# Redesigning a nanobody against a STAS domain protein

The target is a STAS domain-containing protein from Bacillota.

Target sequence: MMKINVCNLDRFFQVVNSCEHPVKLVVSETSAEDLRGNVFVQNLLKDMQDGFTELNIETENSVDAMSLLRFMMEDGKNPEGCKDASLVTAA

Starting nanobody, numbered sequentially along the chain: QVQLQESGGGLVQAGGSLRLSCAASGNNISNFFMGWYRQAPGKEREFVAGIDEDETDYADSVKGRFTISRDNAKNTVYLQMNSLKPEDTAVYYCAAYDSEESGNYWGQGTQVTVSS

Structure prediction before any mutation:
Amino acid sequence: MMKINVCNLDRFFQVVNSCEHPVKLVVSETSAEDLRGNVFVQNLLKDMQDGFTELNIETENSVDAMSLLRFMMEDGKNPEGCKDASLVTAA
Amino acid sequence: QVQLQESGGGLVQAGGSLRLSCAASGNNISNFFMGWYRQAPGKEREFVAGIDEDETDYADSVKGRFTISRDNAKNTVYLQMNSLKPEDTAVYYCAAYDSEESGNYWGQGTQVTVSS
Repeated sequence: MMKINVCNLDRFFQVVNSCEHPVKLVVSETSAEDLRGNVFVQNLLKDMQDGFTELNIETENSVDAMSLLRFMMEDGKNPEGCKDASLVTAA
Repeated sequence: QVQLQESGGGLVQAGGSLRLSCAASGNNISNFFMGWYRQAPGKEREFVAGIDEDETDYADSVKGRFTISRDNAKNTVYLQMNSLKPEDTAVYYCAAYDSEESGNYWGQGTQVTVSS
């Protein structure tokens, strides 16, 4: 499981949707949902976003994991776009 | 928390080689994603190479010329740069991502200048 703090969810989901294997959003110890092609969950997360969004992700192989980790370094190099928090998250 | 310190940059003629080092302190980086990025004057910072325990990845512009490697005993990541071109001139930054704590870390950068 990797913990990620995502600024650009549109780009994140582009990477997720290109993965060959499930990319699961971990909601609880017993609940995880494959994000690939899950338009409802993806749109919900984008609509709720206020600054960075922390997600817990599970992947099945190292190639998909590398793609996501590379995204995380590239997303984090421009934190200015996620500095302003104006909405309260649902949690 | 992790501090990253790059070294090994300098001036080199086209066709030459350099080896960059990134020494990490403050934590063990064996489980981190480690990467090299570069920024040329007037351009955005771009990915060069990355390594995770299981995989390496390279930008298309450096494939076959650059090699990333890691020495976990020394807590250090390397970038071997061969067949250097003037287009490789940039400040090179070491990058680390801790997926357990969701932490990004960047070095201060080291200048690489390739003369024609």

Every structure and binding effect described here is computed, not measured.

Trial 1. The starting nanobody is the first template, and A95→L/N104→F changes its CDR3 loop. A95 rests against target M73, while N104 hydrogen-bonds to the backbone of target M72. Predicted affinity falls sharply, and the variant has no reliable binding pose. The larger side chains may crowd the surface around target M73, though either could be responsible.

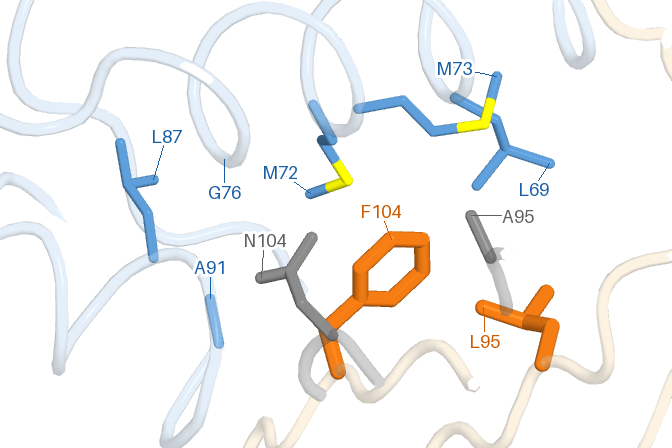
N104→F and A95→L near target L69, M72 and M73, with old side chains in gray, new ones in orange and target residues in blue. These views use one predicted model apiece and draw its polar contacts as dashes; only those that persist from model to model count as bonds in the text.

Trial 2. G50→P alters a CDR2 residue that only grazes target M66. The variant is expected to be a much weaker binder and cannot be placed on the target with confidence. With so little contact to lose, the likelier cause is that proline's ring distorts the nanobody's own backbone.

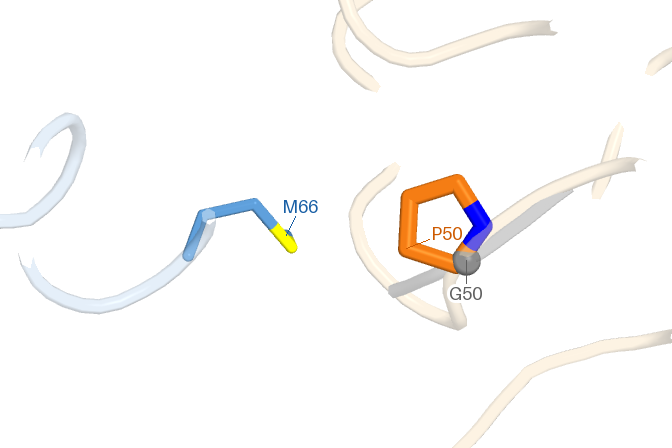
G50→P beside target M66, with the variant overlaid on the template's pose.

Trial 3. E55→T/S102→G shortens side chains in CDR2 and CDR3. E55 hydrogen-bonds to target S62 and lies against S62 and M66, while S102 touches target K3 and I4 and bonds to the backbone of N5. Predicted affinity rises, and both substitutions enter the template. T55 keeps the packing without the hydrogen bond, G102 bonds to target N5 through its backbone, and the nanobody's N104 gains contact with target M73. Glycine may let the loop settle more easily beside the target strand, but its effect cannot be separated from threonine's.

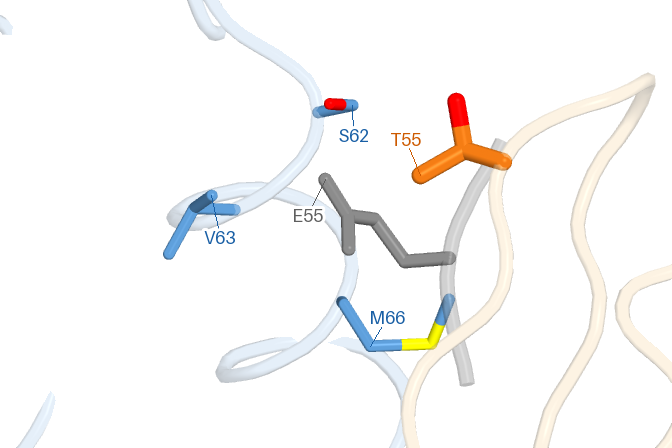
E55→T with target S62, V63 and M66.

Trial 4. The substitutions are D57→E/Y97→H/G102→A/N104→I. D57 forms a salt bridge with target R70, and Y97 sits among target I4, L69, M72 and M73 while bonding to the backbone of K3. G102 and N104 hydrogen-bond to target N5 and M72, respectively. The set is computed to be strongly unfavorable, with no dependable pose. Histidine may cover the hydrophobic patch less well than tyrosine, although any of the changes could contribute.

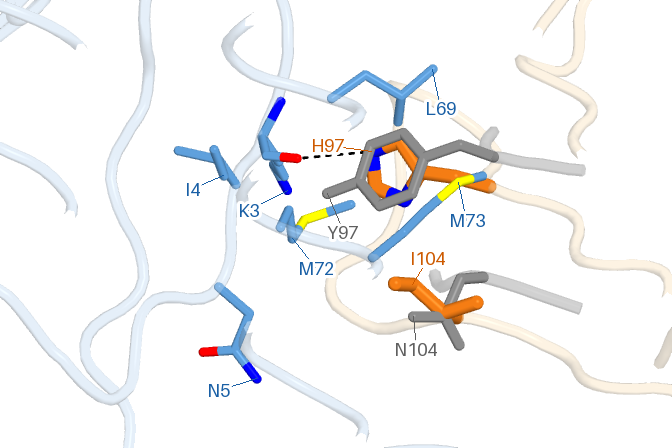
Y97→H and N104→I near target I4, L69, M72 and M73.

Trial 5. D52→P/A96→P replaces a CDR2 residue touching target L69 and a CDR3 residue that just brushes target M73. Predicted affinity drops steeply, and no convincing complex emerges. Proline removes a backbone hydrogen-bond donor and restricts the chain's shape, which may disturb the base of either loop.

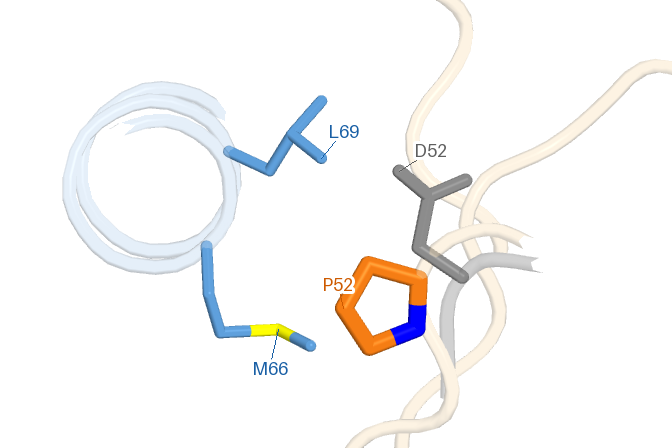
D52→P near target M66 and L69, with the variant superimposed on the template's pose.

Trial 6. F33→Q changes the CDR1 residue lying across target M66, L69 and M73. A far weaker binder is expected from this substitution alone, and its placement is uncertain. Those greasy target side chains probably need the broad nonpolar face of the ring, which a flexible, polar glutamine cannot supply.

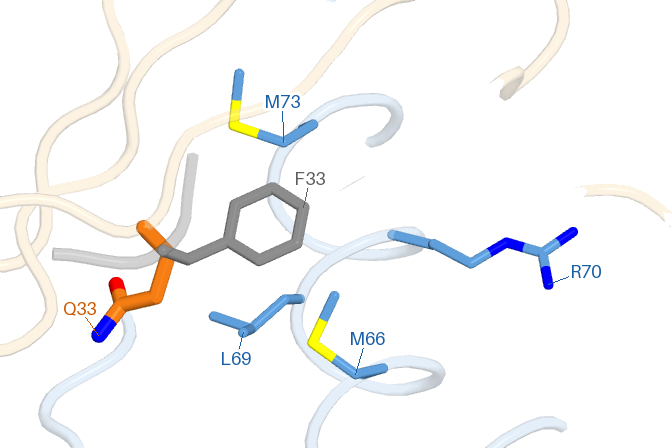
F33→Q facing target M66, L69, R70 and M73.

Trial 7. F33→Y/A96→Y/Y97→R/N104→M changes residues around target M73. F33 and Y97 cover it and target L69, A96 scarcely reaches it, and N104 touches it while bonding to target M72. The combination is computed to be highly unfavorable and yields no trustworthy pose. Burying arginine's charge among hydrophobic residues is one plausible cost, and fitting a tyrosine into an alanine's space is another.

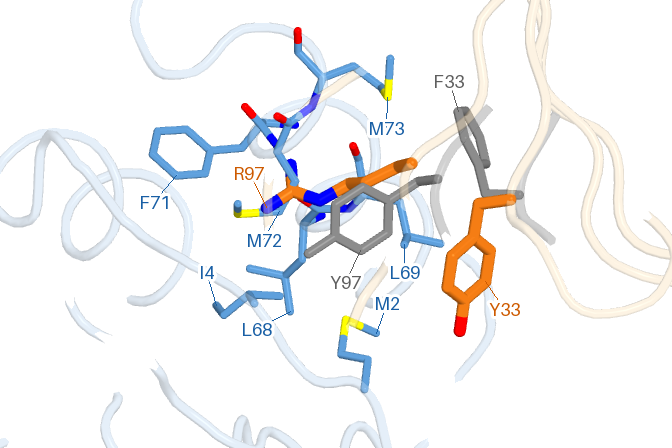
Y97→R and F33→Y near target I4, L69, M72 and M73, with the variant laid over the template's pose.

Trial 8. Next comes T55→R/S99→T/G103→R/N104→P. T55 touches target S62 and M66, and S99 touches target M2 and pairs backbone to backbone with K3. G103 has no stable partner, while N104 contacts target M72 and M73. The variant is expected to be a stronger binder and becomes the template. R55 lies against target S62 and V63, T99 preserves serine's contacts, and R103 bonds to the backbone of target S86. P104 gives up the bond to target M72 but stays on M73. The nanobody's Y97 moves its hydrogen bond from target K3 to N5, which the backbone of its E101 now also engages. Proline may steady a useful loop shape while arginine extends the interface, but neither is tested alone.

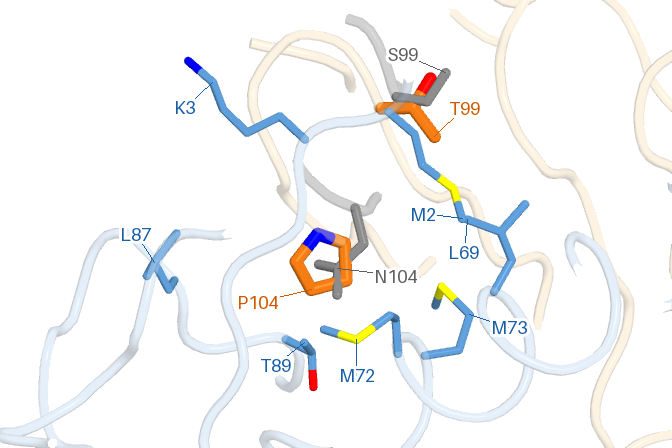
N104→P and S99→T with target M2, K3, M72 and M73.

Trial 9. In I51→R/D57→T/R103→L/P104→K, the outgoing I51 skims target M66, D57 pairs with target R70, R103 bonds to target S86, and P104 rests on target M73. Predicted affinity falls. K104 adds hydrogen bonds to the backbone of target M72 and D75, and R51 remains peripheral. However, the salt bridge and the S86 bond disappear, as do the bonds from the nanobody's Y97 and E101 to target N5. These losses appear to outweigh the gains.

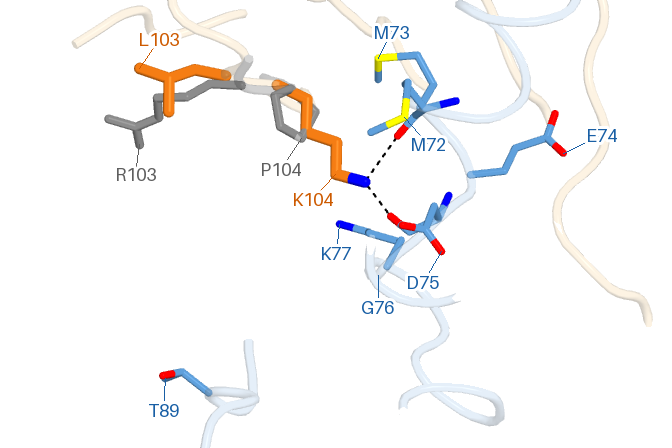
P104→K and R103→L near target M72, M73 and D75.

Trial 10. Y97→I/T99→G/G102→D/P104→A reworks CDR3. Y97 spans the patch from target I4 to M73, T99 and G102 bond to target K3 and N5, and P104 touches target M73. The result is computed to be very unfavorable, and the complex is too uncertain to interpret. Removing the aromatic ring while changing the loop's flexibility could undermine both packing and backbone pairing.

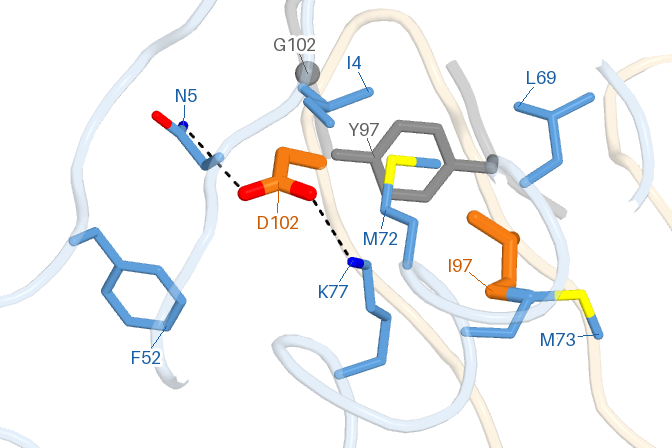
Y97→I and G102→D near target I4, N5, L69 and M73.

Trial 11. R55→E/T99→S/G102→S/P104→N restores the starting residues at these positions. In the template, R55 touches target S62 and V63, T99 and G102 follow the target strand, and P104 meets target M73. Predicted affinity falls a long way. E55 regains its bond to target S62 and S102 touches target K3 and I4, but nanobody positions 97, 101 and 102 all lose their bonds to target N5. That network may matter more than the recovered contacts, and keeping R103 is not enough to compensate.

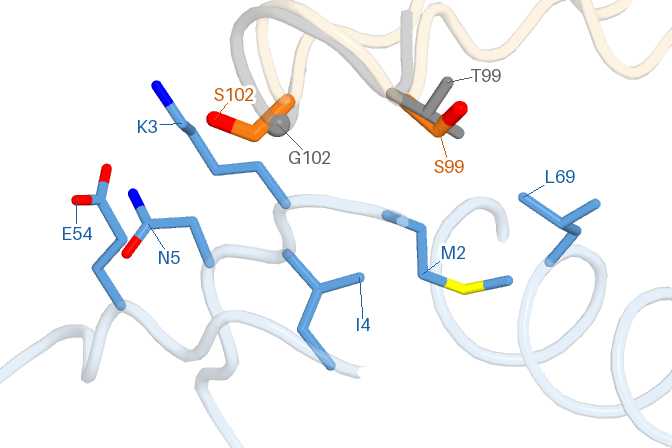
G102→S and T99→S alongside target M2, K3, I4 and N5.

Trial 12. F33→L/D52→E/D57→I/Y97→P involves every CDR. F33 and Y97 cover target L69 and M73, D52 now touches target M66, and D57 pairs with target R70. This variant is expected to be a much weaker binder, and no credible pose is found. Losing both rings and the salt-bridging charge probably strips away much of the interface's support.

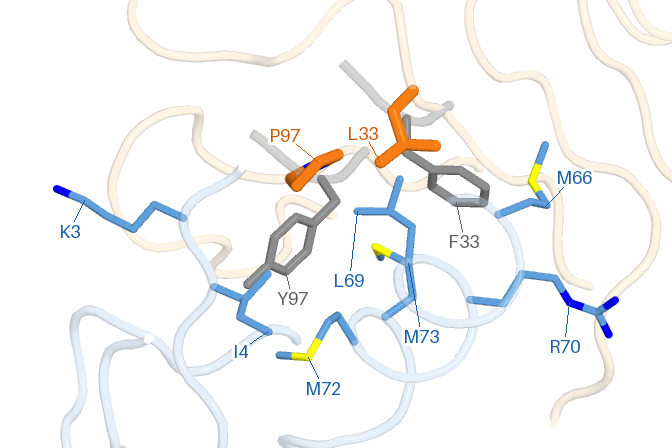
Y97→P and F33→L near target I4, M66, L69 and M73, with the variant overlaid on the template's pose.

Trial 13. D52→Y exchanges the small acidic side chain beside target M66 for an aromatic one. The substitution is computed to be favorable and joins the template. Y52 spreads across target A65, M66 and L69, while the nanobody's E53 gains a hydrogen bond to target S62 and its T99 reaches target L69. Here the credit belongs to a single change, most likely because a ring suits this nonpolar helical surface better than a carboxylate does.

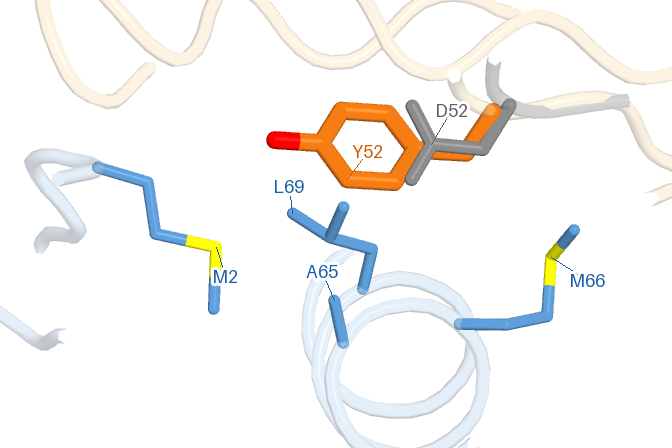
D52→Y with target M2, A65, M66 and L69.

Trial 14. Y97→L replaces the tyrosine that contacts target I4, L69, M72 and M73 and bonds to the backbone of N5. A large fall in predicted affinity follows. Leucine still touches the helical residues but loses target I4 and N5, and the nanobody's E101 also lets go of N5. Hydrophobicity alone seems insufficient here, since tyrosine also has the length and the hydroxyl to link the target's helix and strand.

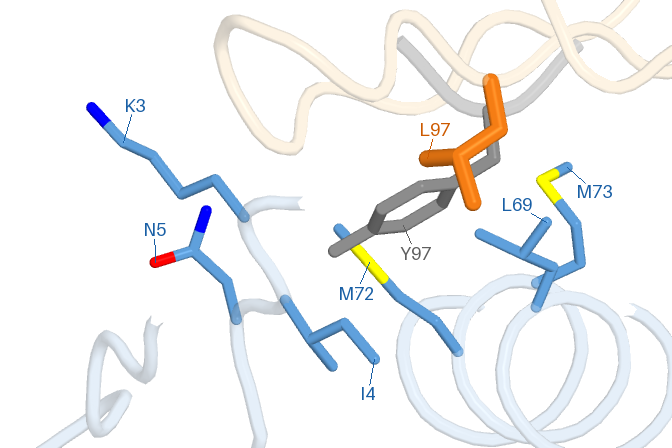
Y97→L among target I4, N5, L69, M72 and M73.

Trial 15. With T99→E/P104→Y, the template gives up a threonine that contacts target M2, K3 and L69 and a proline resting on target M73. The pair is computed to be strongly unfavorable. Y104 nevertheless makes extensive contacts, including with target N5, M72, G76, L87 and V88. E99 keeps the backbone pairing but loses target L69, and the nanobody's E53 and E101 lose their hydrogen bonds to the target. The contacts do not readily explain so large a decline.

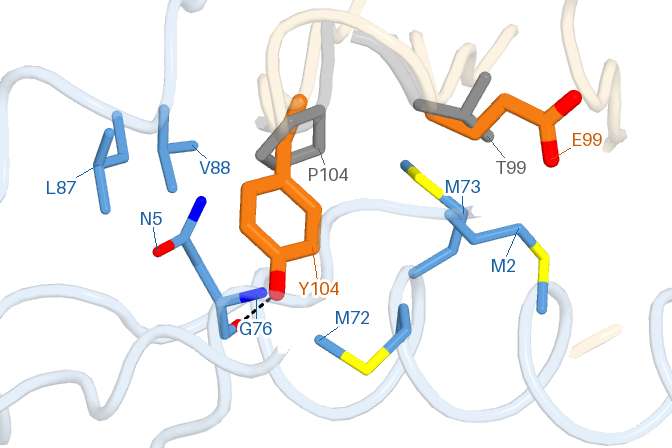
P104→Y and T99→E near target M2, N5, M73, L87 and V88.

Trial 16. Y97→W/T99→Q/P104→F/Y105→L again alters CDR3. Y97 bridges the target's helix and strand, T99 pairs with target K3, P104 sits on target M73, and Y105 only grazes that methionine. The expected result is a far weaker binder. The pose shifts, with W97 retaining only target I4 and M72, Q99 losing the backbone pairing, and F104 settling on target L69, M72 and M73. The bulkier rings may push the loop out of alignment with the strand.

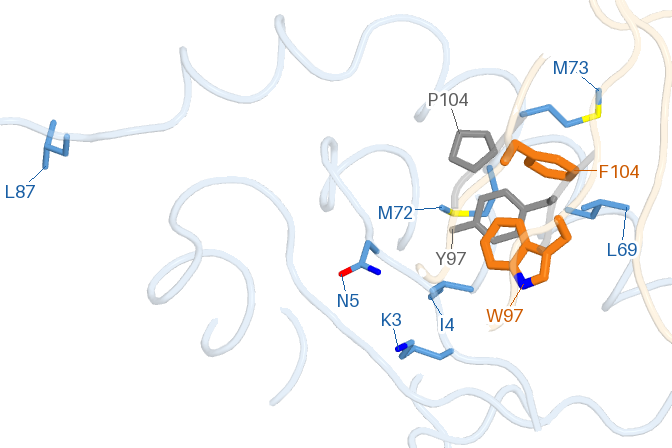
Y97→W and P104→F with target I4, L69, M72 and M73.

Trial 17. G50→A/D54→R/Y97→M/Y105→H combines the bridging Y97 with more peripheral positions. G50 and Y105 brush target M66 and M73, respectively, and D54 makes no lasting contact. Predicted affinity is greatly reduced. M97 holds target L69, M72 and M73 but misses I4 and N5, while the other new residues remain marginal. The resemblance to leucine in trial 14 points to position 97, though the other changes may add to the effect.

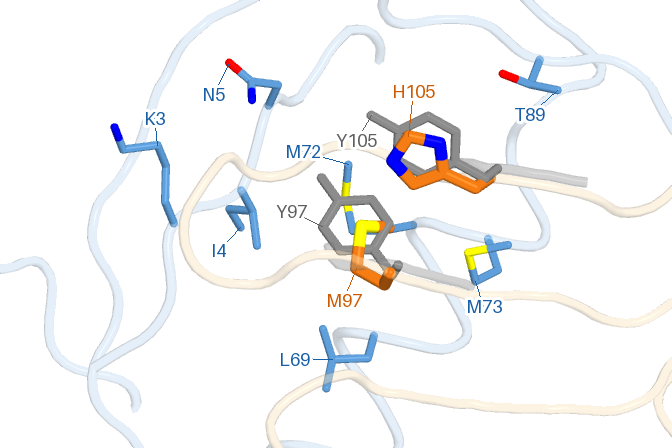
Y97→M and Y105→H near target I4, N5, L69 and M73.

Trial 18. D54→I puts a hydrophobic side chain at a CDR2 position with no consistent target partner. Predicted affinity is essentially unchanged, and the template keeps D54. Isoleucine finds no partner either, which probably explains why the change in chemistry matters so little.

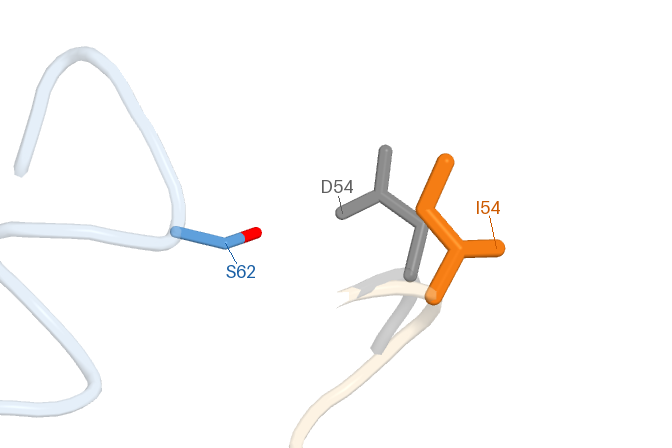
D54→I with target S62.

The best design overall is the template from trial 13, which carries D52→Y/E55→R/S99→T/S102→G/G103→R/N104→P relative to the start. It is expected to be a much stronger binder than the starting nanobody, and its interface is modelled with confidence.

Final sequence: QVQLQESGGGLVQAGGSLRLSCAASGNNISNFFMGWYRQAPGKEREFVAGIYEDRTDYADSVKGRFTISRDNAKNTVYLQMNSLKPEDTAVYYCAAYDTEEGRPYWGQGTQVTVSS

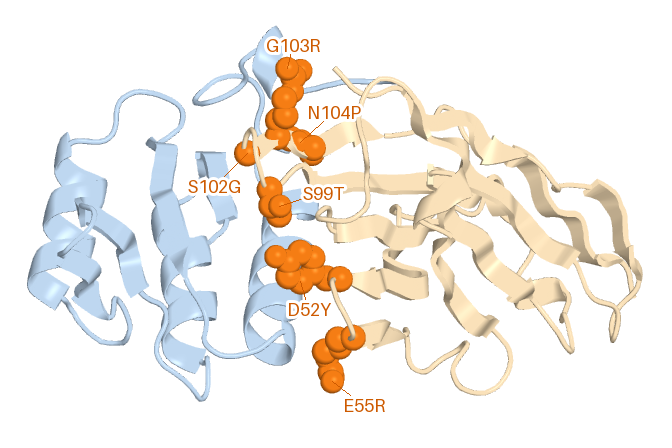
The final complex, with the target in pale blue, the nanobody in pale orange and side chains that differ from the start as orange spheres.

Against this target, the predictions favor aromatic cover for the helical surface formed by A65, M66, L69, M72 and M73. The nanobody's F33, Y52 and Y97 provide it, and each is supported by a single-substitution comparison. Tyrosine looks especially well suited to position 97, where it also reaches target I4 and N5. Around this core, framework residues Y37 and W106 touch target M73, while the nanobody's F47 and acidic D57 meet target R70.

The predictions also favor a CDR3 whose backbone follows the target strand, with T99 pairing with target K3, and E101 and G102 bonding to target N5. Glycine at 102, proline at 104 and arginines at 55 and 103 belong to the preferred combination, although, like T99, none is tested in isolation. The changes to avoid are a small or polar replacement for F33, any of the tested replacements for Y97, and proline at position 50 or at 52 and 96 together. Bulky residues at 104 also deserve caution, since they appear only in variants with lower predicted affinity, even when they add contacts.